Side-chain replacements in a minibinder against serine/threonine/tyrosine-interacting protein

The target is serine/threonine/tyrosine-interacting protein.

Target sequence: MLKILTRRNLKSTEFNLEWTYPMRREMQEVLPGLFLGPYSSAMKSKLPILQKHGITHIICIRQNIEANFIKPNFQQLFRYLVLDIADNPVENIIRFFPMTKEFIDGSLQNGGKVLVHGNAGISRSAAFVIAYIMETFGMKYRDAFAYVQERRFCINPNAGFVHQLQEYEAIYLAKLTIQMMSPLQIERSLSVHSGTTGSVKRTYEDDDDFGNMQVATAQNG

Starting binder sequence: MEFNEEEYIKFLNSYGVSKEESELALKYIRKFLSGELSAREALSQFFEEYEKKFGDSPIAKYFAYSVLENAPGDVYDFLDVILNFVEKVKEN

Computed backbone of the complex, before any changes:
Amino acid sequence: MLKILTRRNLKSTEFNLEWTYPMRREMQEVLPGLFLGPYSSAMKSKLPILQKHGITHIICIRQNIEANFIKPNFQQLFRYLVLDIADNPVENIIRFFPMTKEFIDGSLQNGGKVLVHGNAGISRSAAFVIAYIMETFGMKYRDAFAYVQERRFCINPNAGFVHQLQEYEAIYLAKLTIQMMSPLQIERSLSVHSGTTGSVKRTYEDDDDFGNMQVATAQNG
Amino acid sequence: MEFNEEEYIKFLNSYGVSKEESELALKYIRKFLSGELSAREALSQFFEEYEKKFGDSPIAKYFAYSVLENAPGDVYDFLDVILNFVEKVKEN
């Protein structure tokens, strides 16, 4: 039995040498202070682990029919954002991205740490973490997906979510362009908004090149 | 990926799953991997036998019905369902 499974998975074994099943059950830190994981990492018995990592905020993504199973277990200890979203290609997730961006930014800027979880930590929660990284660093979907997958191997947003994440590229790139315009240029274009700061400026000594490569419309790419 | 029963027993035990519970889970994992049972059949029978051995749980029955609509595609999806169920029962 085990030898048959091994033969079937020769190619996936090559890709899974760094990953084991237990890691799928845990949360991973994908950015400093930002964690991605399954509901198992947010169950009541995991409070010591959540506290050890310094979690202060949790985004809980579930459908209403999952509410008896997936619960925001620590509302008296942690700040929660609970989203009613099915893992379904036709669910509109783009409309939530400003809210989750604000929630994560607000936590991280004040020294907090955020866990984003759904049920398995594969599709819904992965999509929201990818969206955050795309807008925060000016990354295209492909690059943000690869970055997150290196840190949580099993992520696989459903095809509708992938399509929506690719649509979101245009939205945050437009936000970044407006943020780089002077206030006078914005006023002369007849539209002045107190926009969300979606600009990813890399003036520090991070050798990641991450922001520069992801703002491909910038001449300094 | 090679499924290693000894490693998964150690992993389950680290989650607080007893040896007896782990052996029950492995019984149905083996039946799924051998093709004797479909994923739905293996999960349904696992939950039924789990209740007989470890106690009746209305939450377990509700969880079983919710999960059976989304039959797992591989052994790791199957393990996720088993472990979520076991952990949920132990929280109560």

All structures and binding effects described here are computed and would need to be confirmed by experiment.

Mutant L79Y/K88Y has lower predicted affinity than its parent, the best design so far, which here is the starting binder. In the parent's helix 5, L79 rests against target Y21, and K88 only grazes target N68 and F69. Two aromatic rings may be hard to accommodate there, but the mutant has no reliable pose to show this, and it is dropped.

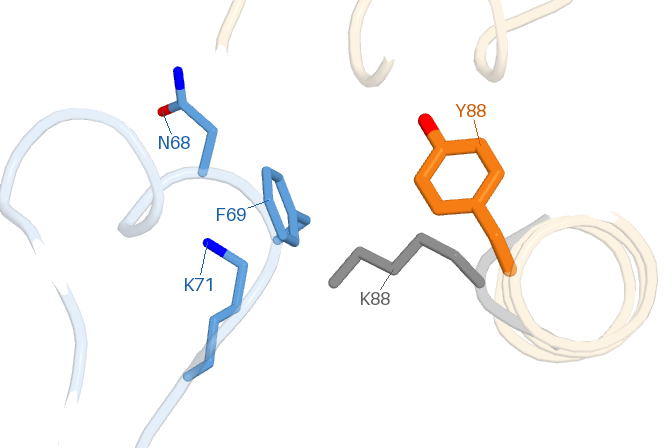
K88Y beside target N68, F69 and K71, with the old side chain gray, the new one orange and target residues blue. Only one of the repeated predictions is pictured each time, with dashes for its possible hydrogen bonds; the discussion ignores those that don't recur across predictions.

Y15E/Y62H/F63H likely makes the binder much tighter than the parent. In helix 1, Y15 lies against target R25 and K46, whereas E15 forms a salt bridge with K46, plausibly a better match for this basic patch. In helix 4, H62 gives up the tyrosine's marginal contact with target I65, while H63 keeps the contact with target F69 and adds E66. The pose also shifts: binder E7, I59 and A60 reach target T20, N68 and F69, respectively, while binder E87 and E91 let go of target S40 and M43. The replacements share the credit, and this mutant becomes the parent.

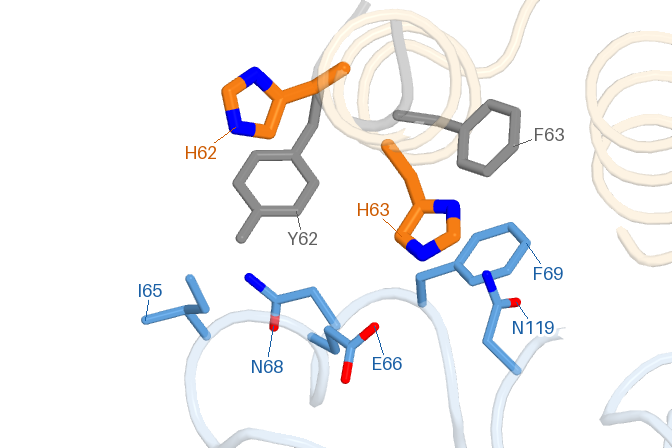
F63H and Y62H with target I65, E66, N68, F69 and N119.

Applied to the parent, H63K/L79V/N84Y is predicted to disfavor binding strongly. It removes the ring lying on target E66 and F69, shortens the side chain on target Y21, and replaces the helix 5 amide that hydrogen-bonds to target R25 and touches F69. No dependable complex emerges to show which matters most, and the parent stays.

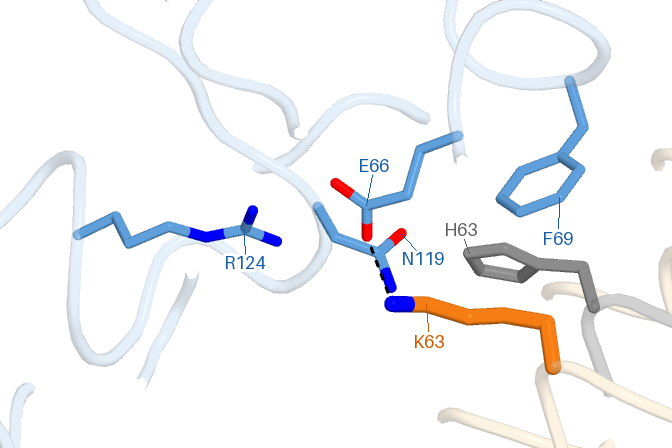
H63K with target E66, F69, N119 and R124.

Mutant E15L/N84V/E91D shows a large decrease in computed affinity and is set aside. Leucine cannot maintain the salt bridge to target K46, nor valine the hydrogen bond to target R25. In helix 5, the shorter D91 may fall short of the backbone of target K44, to which E91 hydrogen-bonds. These are inferences, since the mutant's placement is uncertain.

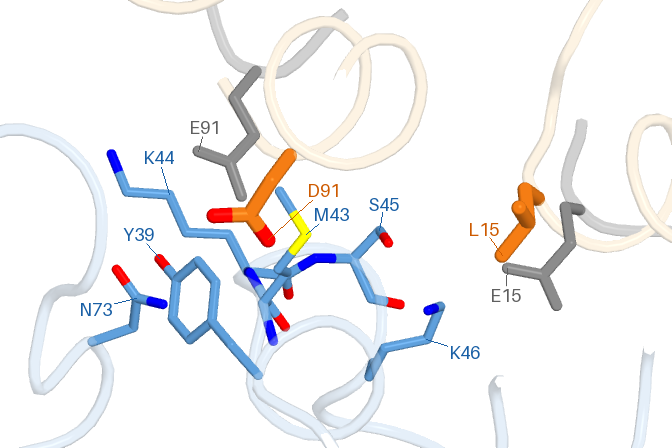
E91D and E15L, laid onto the parent's pose, with target M43, K44, S45 and K46.

A60L/K88R is expected to make the binder looser than the parent. L60, in helix 4, touches target F69 as the alanine does. K88 lies against F69 and hydrogen-bonds to its backbone, but R88 turns to target Y39 and N119. Binder I59 and N84 also lose target N68 and F69, respectively. Loosening around F69 may outweigh the contacts that binder E87 and E91 gain with target S40, Y39 and M43. The parent is kept.

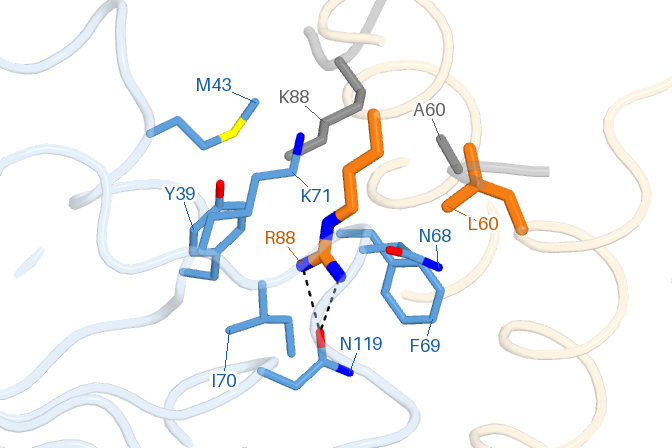
K88R and A60L with target Y39, N68, F69 and N119.

On the same parent, V67A/N84F heavily disfavors modelled binding and yields no trustworthy pose. V67, in helix 4, only brushes target N119, so the likelier cost is at position 84, where a bulky ring cannot supply the side-chain hydrogen bond to target R25. An effect of V67A on the fold remains possible, and neither replacement is retained.

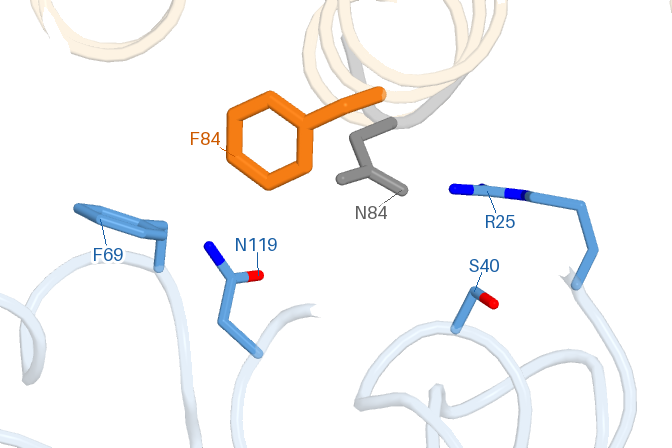
N84F with target R25, S40, F69 and N119.

For mutant D77S/K88R/E91K, predicted affinity falls below the parent's. In helix 5, S77 reduces a salt bridge with target R24 to a hydrogen bond. R88 stays on target F69 without the backbone hydrogen bond, and K91 loses target K44. Shedding acidic groups probably suits this basic surface poorly, and the parent is unchanged.

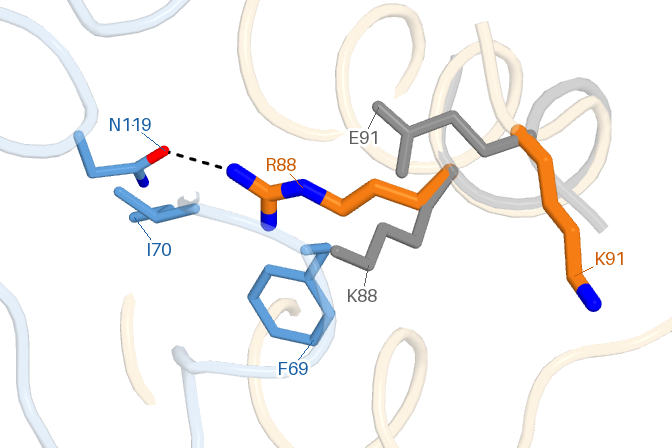
K88R and E91K, with the parent laid onto the new pose, near target F69, I70 and N119.

Y76F/E87Q, both in helix 5, likely makes a tighter binder. F76 covers target Y21 and R24 as the tyrosine does, suggesting that the hydroxyl is dispensable. Q87 remains against target M43 but trades salt bridges with target R25 and K46 for a hydrogen bond to R25. Binder L79 gains a backbone hydrogen bond to target Y21. A neutral amide may be easier to bury beside methionine, though the contacts do not clearly explain the gain. This mutant is the new parent.

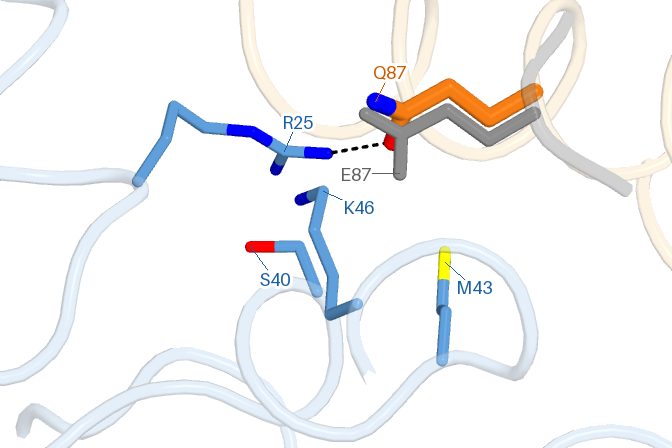
E87Q with target R25, S40, M43 and K46.

Introduced into this parent, F11Q/A60M/H63F is computed to disfavor binding sharply. Q11, in helix 1, still meets target Y21, P22 and R25, but without an aromatic face. M60 leaves target F69, and F63 keeps F69 while losing target E66 and the histidine's hydrogen bond to target N119. Binder E15 switches from target K46 to R25, and binder I59 loses target N68. New contacts from binder H62 and L83 apparently do not compensate, and the mutant is discarded.

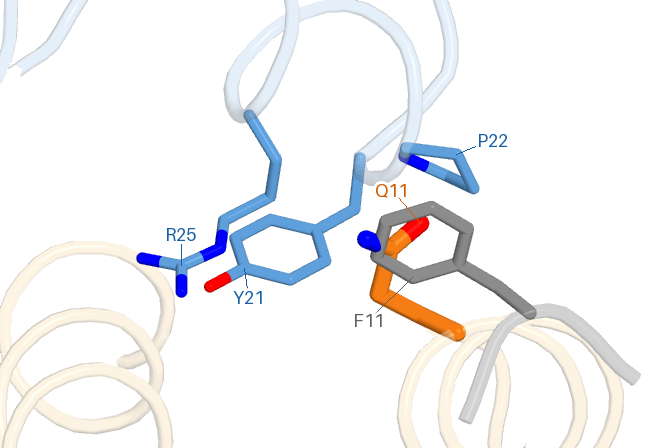
F11Q with target Y21, P22 and R25.

Mutant F11I/D80Y/K88V has greatly decreased predicted affinity and no reliable docking. In the parent's helix 5, D80 hydrogen-bonds to target Y21 and forms salt bridges with target R24 and R25, a network that uncharged tyrosine cannot reproduce. The smaller I11 and V88 may also cover target Y21 and F69 less well. The parent remains.

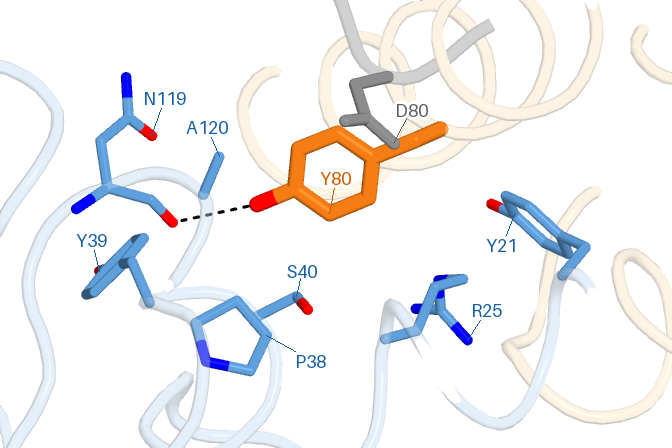
D80Y with target Y21, R25, Y39, S40 and N119.

Y8K/V67P/L79M likely leaves the binder far looser and is not carried forward. Y8, in helix 1, and L79 both sit against target Y21, so two sides of that contact change together. Proline may also distort helix 4. Without a credible pose, these effects cannot be separated.

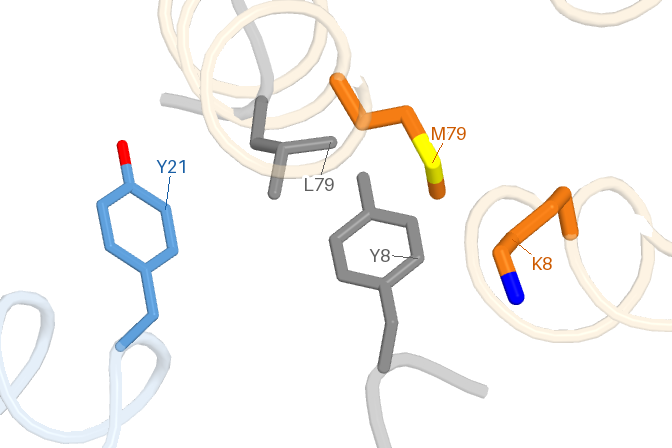
L79M and Y8K with target Y21.

Applied to the parent, H63L/L79M/D80E is predicted to weigh heavily against binding, and its pose is unresolved. L63 cannot hydrogen-bond to target N119, and M79 alters the shape presented to target Y21. E80 keeps the charge, but its extra length may misalign it with target R24 and R25. The parent is retained.

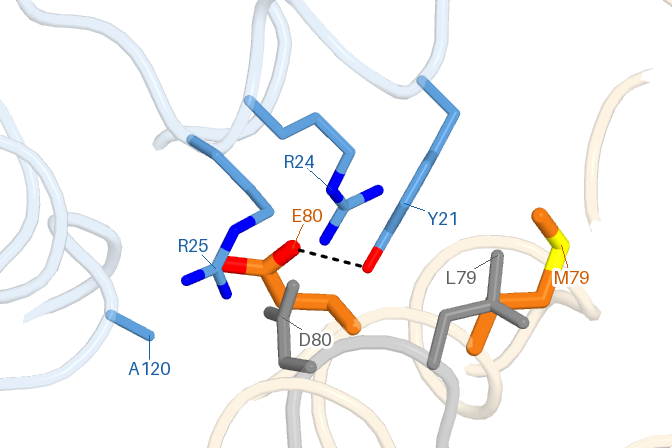
D80E and L79M with target Y21, R24, R25 and A120.

Mutant N13A/I59S/S66F has higher predicted affinity than the parent. Position 13, in helix 1, has no lasting target contact before or after. In helix 4, S59 gives up the isoleucine's contact with target F69 but stays on target N68 and hydrogen-bonds to its backbone. F66 reaches target I65 and E66, which the serine does not. Binder H63 gains a hydrogen bond to target E66, and binder N84 meets target M43. Better seating of helix 4 plausibly explains the gain, and this mutant becomes the parent.

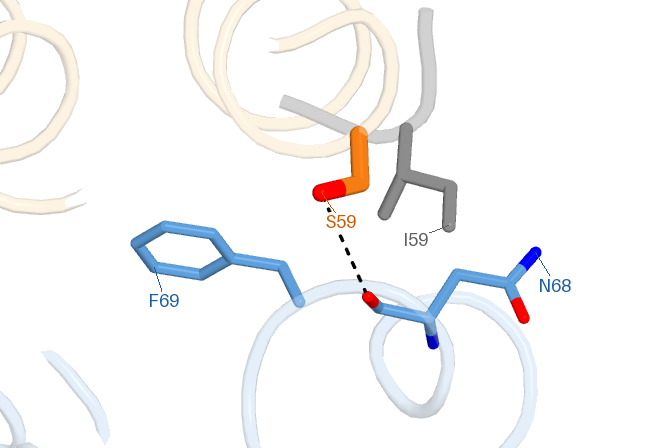
I59S with target N68 and F69.

L79I/L83M/N84P is expected to make the binder much looser, and no dependable pose is found. It reshapes the helix 5 leucines that lie on target Y21 and R25. Proline also removes the side-chain hydrogen bond to R25 and may kink the helix. The parent stays.

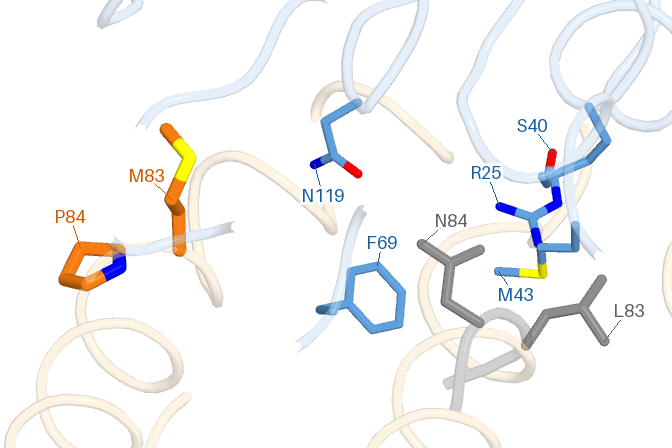
N84P and L83M, laid onto the parent's pose, with target R25, M43 and F69.

In the same parent, F11Y/L83Y/Q87I strongly disfavors computed binding and is dropped. All three positions contact target R25. The tyrosines may crowd it, and I87 cannot hydrogen-bond to it as glutamine does, although the uncertain pose leaves the cause open.

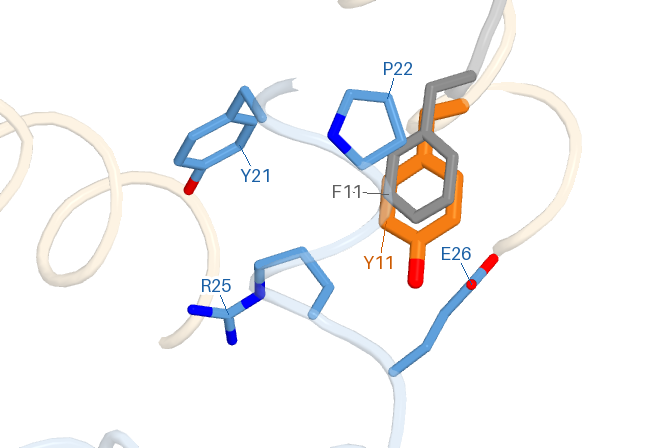
F11Y with target Y21, P22, R25 and E26.

The best design overall carries N13A/Y15E/I59S/Y62H/F63H/S66F/Y76F/E87Q. It is predicted to bind much more tightly than the starting binder, through a confidently modelled interface.

Final binder sequence: MEFNEEEYIKFLASEGVSKEESELALKYIRKFLSGELSAREALSQFFEEYEKKFGDSPSAKHHAYFVLENAPGDVFDFLDVILNFVQKVKEN

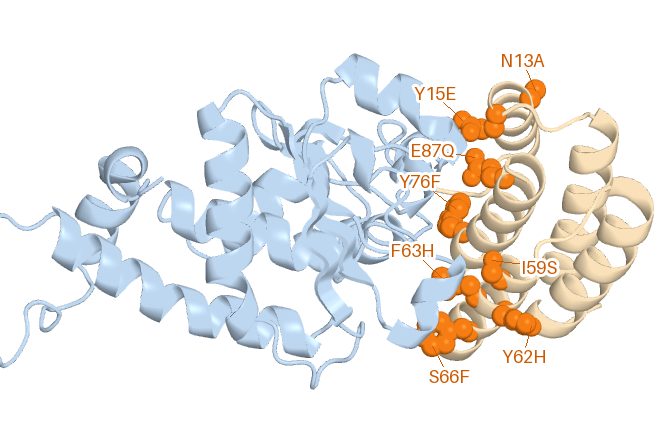
The final complex, with the target pale blue, the binder pale orange and side chains that differ from the start as orange spheres.

Because replacements were always made in groups, the preference at any single position is an inference. The predictions favor a close-fitting hydrophobic surface from binder Y8, F11, F76 and L79 around target Y21, with L83 against target R25. The target's basic residues are best met by acids at binder D77 (R24), D80 (R24 and R25) and E15 (K46), and by neutral amides at N84 and Q87 (R25). Binder E91 adds a hydrogen bond to the backbone of target K44. Along target I65, E66, N68 and F69, the models favor small side chains at binder S59 and A60, a hydrogen-bonding ring at H63, an aromatic ring at F66 and lysine at K88.

The changes to avoid are replacements at binder F11, L79, D80, L83 and N84, even conservative ones, since every mutant carrying one has weaker predicted binding. The predictions also argue against losing histidine at 63, replacing lysine at 88 and placing proline in the contacting helices.